# Redesigning a minibinder for a Pseudomonas DUF3077 protein

The target is a DUF3077 domain-containing protein from Pseudomonas: MTTLHNCKTLGITSFARCGDGSHTLFLVNSNVPADAALEYAAMLQASVNQALLEAVEGDSVAALLWPALYLGEMAKAVIEDLAEGAKATG

The starting minibinder is: SDARFEALRQLFKTNGPPILPESQIEALRELGVPDDELEALSEAMARAKEAAAEDDGDEDEEEFREAVREFARVRNSVLEEARRRR

The predicted pose of the binder on its target:
């Protein structure tokens, strides 16, 4: 857990369940450097946070929550995949 | 506005993907986030969930809004800290 900048995504975390929920559509790509993947996840979470803030301030909650759901799922998958890689080295 | 806040309150109550579930806090610990940052995030989550469960009228709505703002602020800080330690 101390050398995260040397870690890369494992590519084992899937997301975006579809159909009856028995399948997932996307997989975190393998071998992405951890700092690049975390930077992207941080950007995704910032967008989710902005959507949540606009939902509490504005009138169009449904339009804002769908994007937040999708972006949040992506960020969750990236973080989990990186954490799995950190455990594998460790 | 009632439907707006009910959907958002349900999102916090169920720990949907836009919210950070407890399993994600463990993942962040594996990524090196300090315990005090994780505790701050857990408390902000708990405050937002408690506010989501309260009455949706009057000042309770403003309390929920403030809890969501604080949760977003704390979460941004935690993820930025994880990124900076790289």

Every structure here, and every verdict on whether binding rises, falls or holds, is computed rather than measured.

Trial 1. Problem: Is the L79M variant predicted to bind worse than the starting design? Solution: No, better. In the binder's fourth helix, L79 rests against target A42 and Q45. Methionine keeps both and also reaches target I79, plausibly because it is longer and more flexible. One turn along, binder R83 gains a salt bridge with target E39. L79M is carried forward, making this design the incumbent.

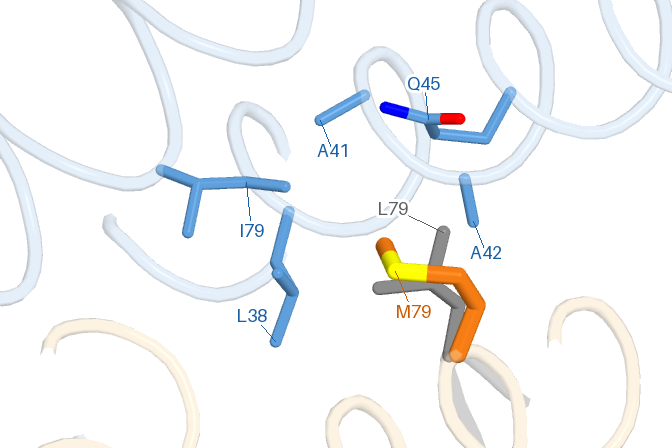
L79M near target A42, Q45 and I79, with the old side chain gray, the new one orange and target residues blue. In every panel, a dashed line is a polar contact in that particular model; a bond that most other predictions lack is treated as absent in the text.

Trial 2. Problem: Is V68A predicted to strengthen or weaken binding? Solution: Weaken it. V68, also in helix 4, sits against the hydrophobic pair L52 and V56 on the target. Alanine loses L52 and only grazes V56, suggesting that a lone methyl group cannot cover this patch.

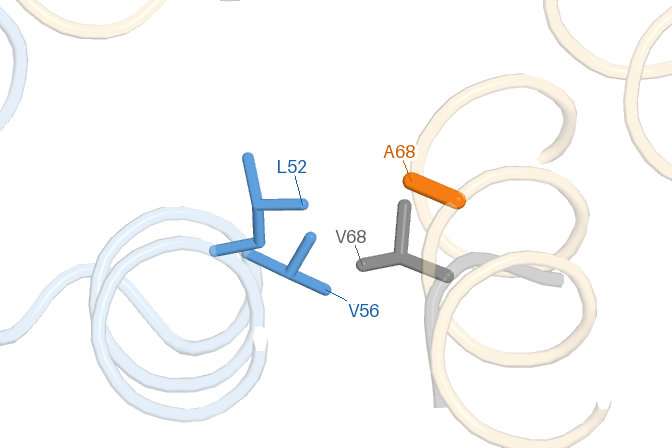
V68A beside target L52 and V56.

Trial 3. Problem: Determine whether predicted binding rises after V68S. Solution: No, it falls sharply. The model cannot place this variant reliably, so there are no new contacts to read. Serine is small and polar, presumably a poor substitute for valine against target L52 and V56.

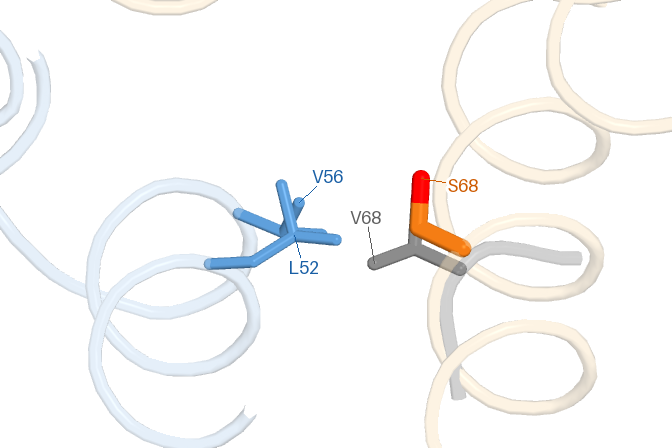
V68S with target L52 and V56.

Trial 4. Problem: Is the L11A variant expected to bind worse than the incumbent? Solution: Yes, worse. L11, in the binder's first helix, leans on target L69, while alanine makes no lasting contact. Neighboring binder L8 also loses target A55 and V56, so the large side chain may help seat this whole stretch of helix.

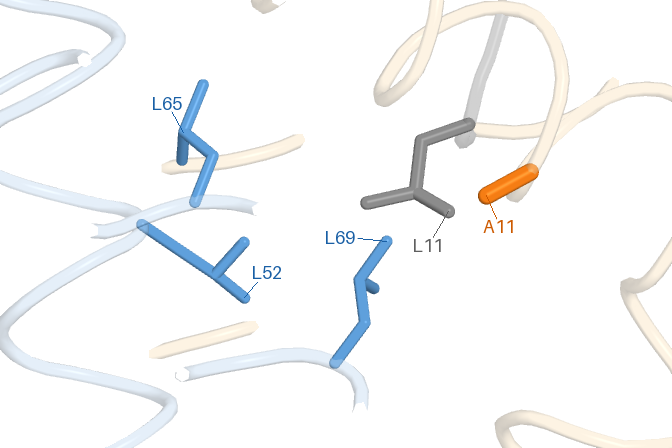
L11A near target L52, L65 and L69.

Trial 5. Problem: Is F71Y predicted to strengthen or weaken binding? Solution: Weaken it. F71 in helix 4 only brushes target L52, and tyrosine presses against it more fully. However, binder V68 loses its own contact with L52, and binder R83 packs less against target L38 and E39. The local gain may come at other residues' expense.

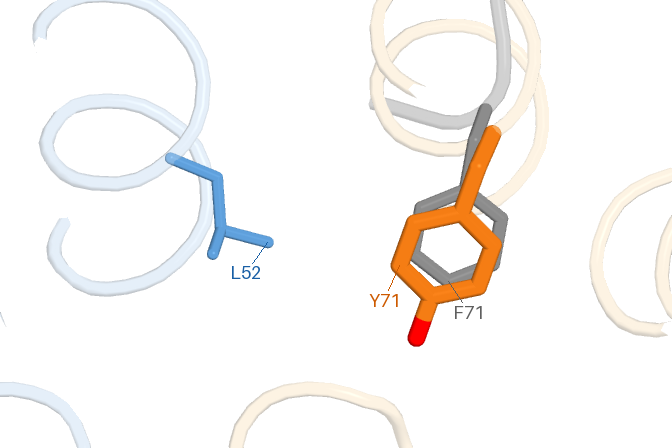
F71Y beside target L52.

Trial 6. Problem: Determine whether predicted binding rises after R69M. Solution: No, it drops steeply. R69 in helix 4 lies against target L53 and forms a salt bridge with target E57. The variant has no dependable modelled position on the target. Methionine could supply hydrophobic contact but cannot pair with glutamate, so the missing charge is a likely contributor.

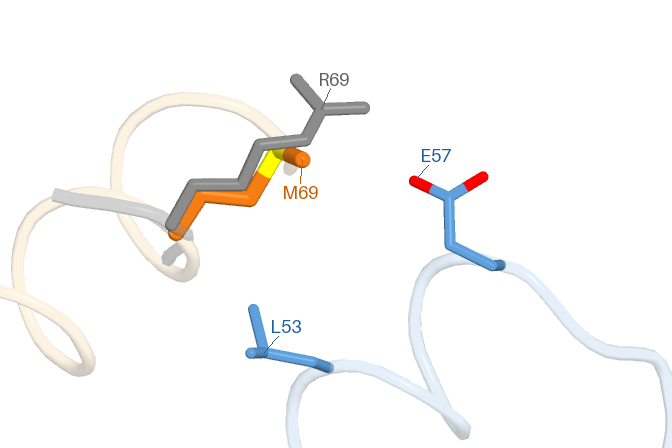
R69M with target L53 and E57.

Trial 7. Problem: Is the V68D variant predicted to bind worse than the incumbent? Solution: Yes, far worse. As with serine, no trustworthy binding arrangement emerges. Aspartate would bring a charge to where valine meets target L52 and V56, and stripping water from a carboxylate without giving it a partner is generally costly.

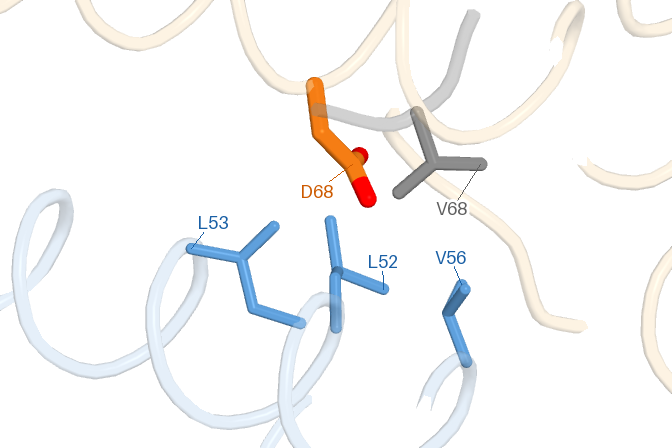
V68D, laid onto the earlier design's pose, near target L52, L53 and V56.

Trial 8. Problem: Is R75Y predicted to strengthen or weaken binding? Solution: Weaken it. R75 in helix 4 hydrogen bonds to target Q45 and N49. Tyrosine touches both but bonds only to Q45, and the backbone of binder A72 loses its bond to N49 too. Arginine's flexibility and multiple donors probably suit these amides better than a rigid ring with one hydroxyl.

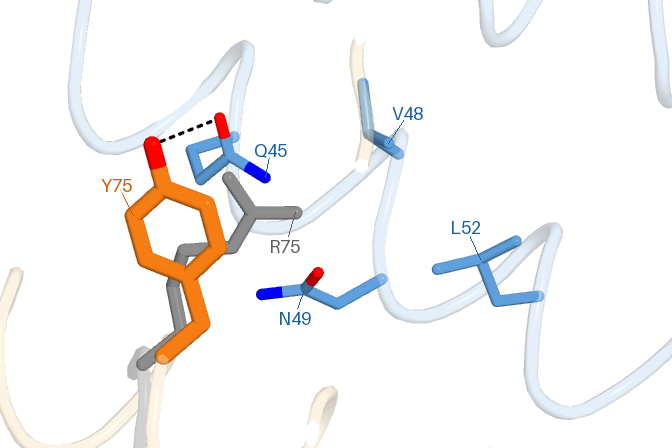
R75Y among target Q45, V48, N49 and L52.

Trial 9. Problem: Determine whether predicted binding rises after E30Q. Solution: No, it falls. E30, in the binder's second helix, touches target A83 and K87, whereas glutamine keeps only K87. The replacement is similar in size but neutral, so it may forfeit an attraction to the lysine, although the incumbent shows no salt bridge there.

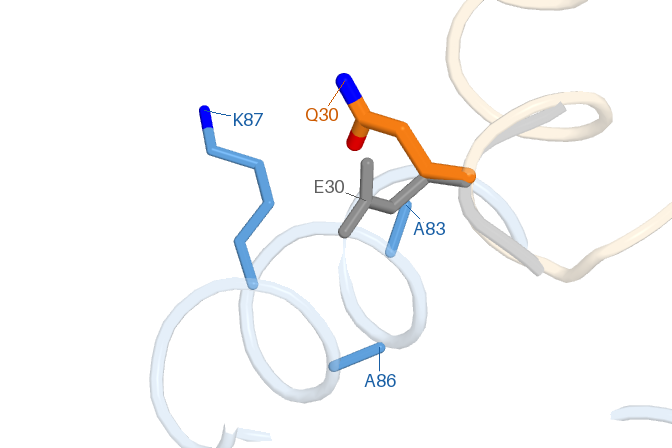
E30Q near target A83, A86 and K87.

Trial 10. Problem: Is the variant with A7F and R85Y predicted to bind worse than the incumbent? Solution: No, it is about equivalent. In helix 1, A7 hardly reaches target L65, while phenylalanine settles against L65 and W66. At the end of helix 4, R85 skims target T2, and tyrosine merely skims T3 and L4. Binder L8 loses target V56, which may offset the gains, but the replacements' effects cannot be separated. Neither is kept.

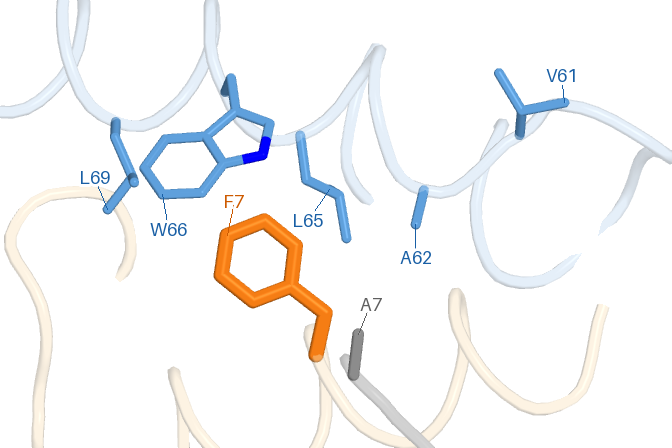
A7F near target V61, A62, L65, W66 and L69.

Trial 11. Problem: Is R69K predicted to strengthen or weaken binding? Solution: Weaken it. Lysine preserves arginine's contact with target L53 and salt bridge with E57, and even adds target V56. These contacts do not explain the decline. Together with R69M, the result suggests that charge helps but that arginine's reach or flat guanidinium group also matters.

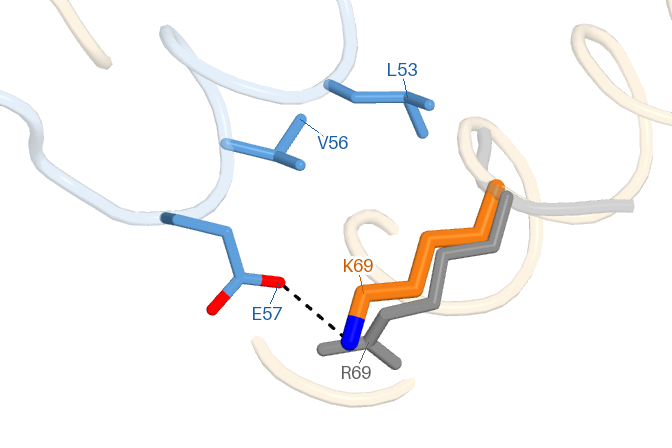
R69K with target L53, V56 and E57.

Trial 12. Problem: Determine whether predicted binding rises after E30K. Solution: No, it falls. Lysine retains glutamate's contact with target A83 but puts a positive charge close to target K87. Repulsion is plausible, and since neutral glutamine also fares worse, the position appears to prefer an acid.

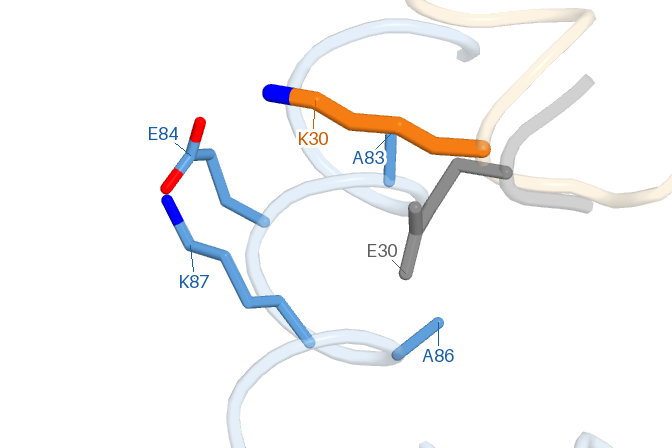
E30K near target A83, E84, A86 and K87.

Trial 13. Problem: Is the variant with R4N and R83L predicted to bind worse than the incumbent? Solution: No, better. In helix 1, R4 lies against target G58 and V61, whereas the shorter asparagine hydrogen bonds to the backbone of target D59 and A62. In helix 4, leucine gives up R83's salt bridge with target E39 but keeps its contacts with L38, E39 and A42, a partly nonpolar surface that could suit it. Either replacement, or both, may be responsible. Both join L79M in the new incumbent.

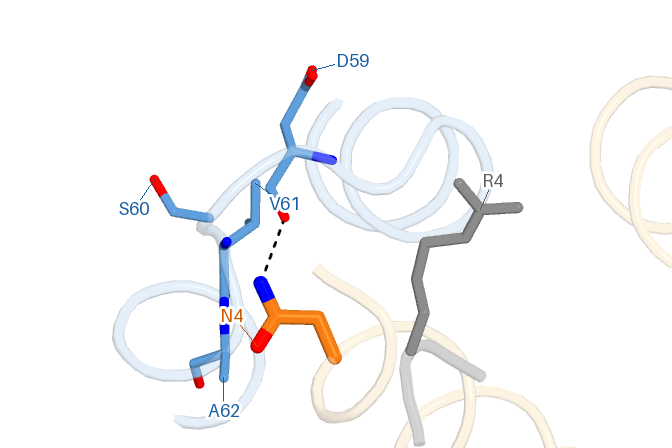
R4N near target D59, S60, V61 and A62, with the old binder laid onto the new pose.

Trial 14. Problem: Are P21Q and R75S together predicted to strengthen or weaken binding? Solution: Weaken it. P21, in the loop before helix 2, rests on target K76, and glutamine finds no stable contact. Serine at 75 hydrogen bonds to target Q45 and N49 but lacks arginine's packing against them. Binder P17 also loses target W66 and L69. A looser loop or a smaller side chain at 75 could be the cause; this trial cannot tell which.

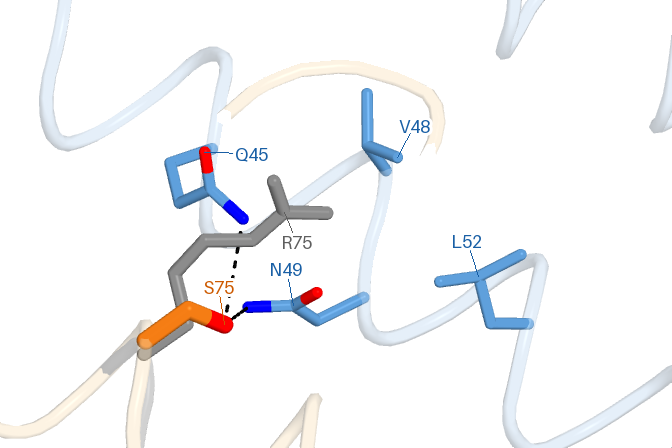
R75S among target Q45, V48, N49 and L52.

Trial 15. Problem: Determine whether predicted binding rises after L11T. Solution: No, it falls. In this incumbent, binder L11 nestles among target L65, W66 and L69. Threonine holds on to none of them, and binder N4 packs less against target A62. Like alanine, threonine seems too short to reach this hydrophobic cluster.

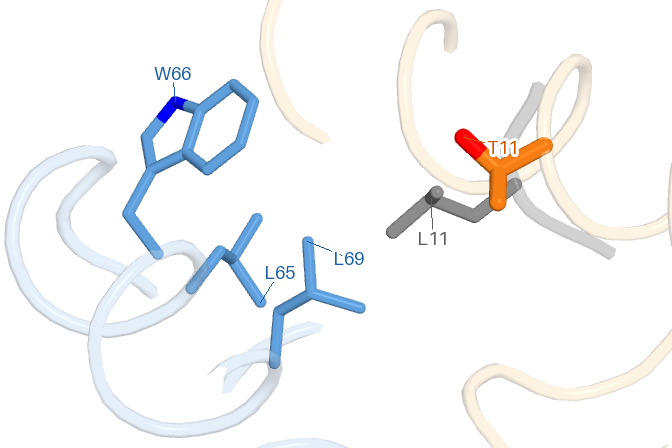
L11T near target L65, W66 and L69.

Trial 16. Problem: Is the L11E variant expected to bind worse than the incumbent? Solution: Yes, worse. Glutamate loses target L65 and W66 and makes only glancing contact with L69, while the binder's nearby loop rearranges its contacts. With alanine and threonine also worse, this position appears to need both length and hydrophobicity.

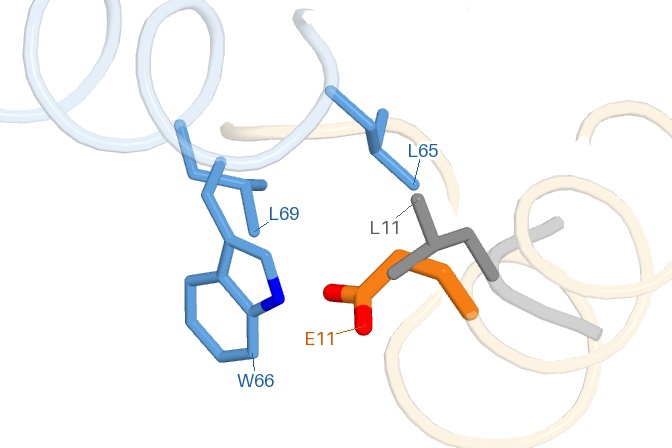
L11E with target L65, W66 and L69.

Trial 17. Problem: Is A27L predicted to strengthen or weaken binding? Solution: Strengthen it. A27 in helix 2 touches target I79 and E80. Leucine keeps I79 and trades E80 for L82 and A83, probably covering nonpolar surface that alanine leaves open. The gain comes even though binder S23 loses its hydrogen bond to target E80. A27L is carried forward.

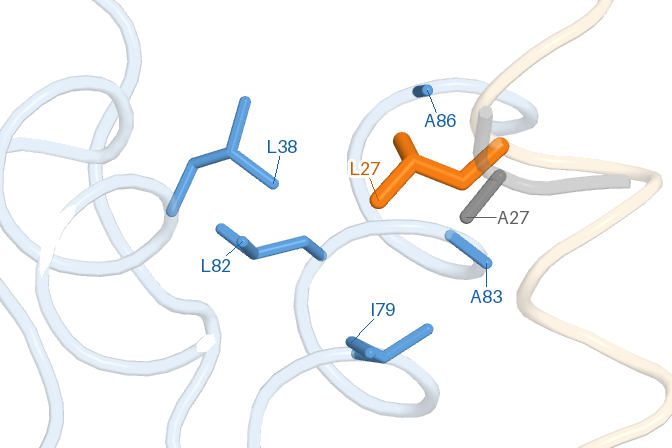
A27L among target L38, I79, L82, A83 and A86, with the old binder laid onto the new pose.

The best design overall combines R4N, A27L, L79M and R83L. It is predicted to bind far better than the starting design, with a confidently modelled interface.

Its sequence is: SDANFEALRQLFKTNGPPILPESQIELLRELGVPDDELEALSEAMARAKEAAAEDDGDEDEEEFREAVREFARVRNSVMEEALRRR

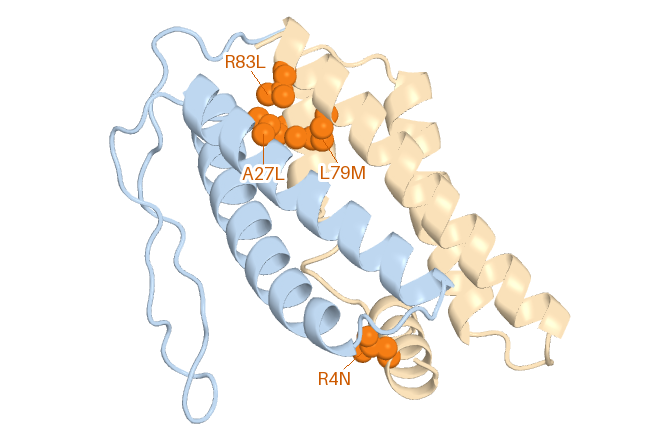
The final complex, with the target pale blue, the binder pale orange and side chains that differ from the start as orange spheres.

So what does this target want? The predictions favor hydrophobic side chains sized to its nonpolar patches: binder V68 against target L52 and V56, binder L11 against the cluster around target L69, and binder L27 against target I79, L82 and A83. Methionine is preferred to leucine at binder 79, near target A42. Binder L83, beside target L38 and A42, and binder N4, bonding to the target backbone around A62, are supported only as a pair.

Among polar contacts, the predictions favor arginine at binder 69, paired with target E57, and at binder 75, where it joins binder A72 and N76 in hydrogen bonding to target N49. Glutamate is preferred at binder 30, near the target's C-terminal end. In the final model it hydrogen bonds to target T2, while binder E26 pairs with target K87.

They argue against small, polar or charged replacements at binder 11 and 68, and against neutralizing or reversing the charge at binder 30. Even conservative replacements call for care: F71Y and R69K each add local contact, yet both lower predicted binding.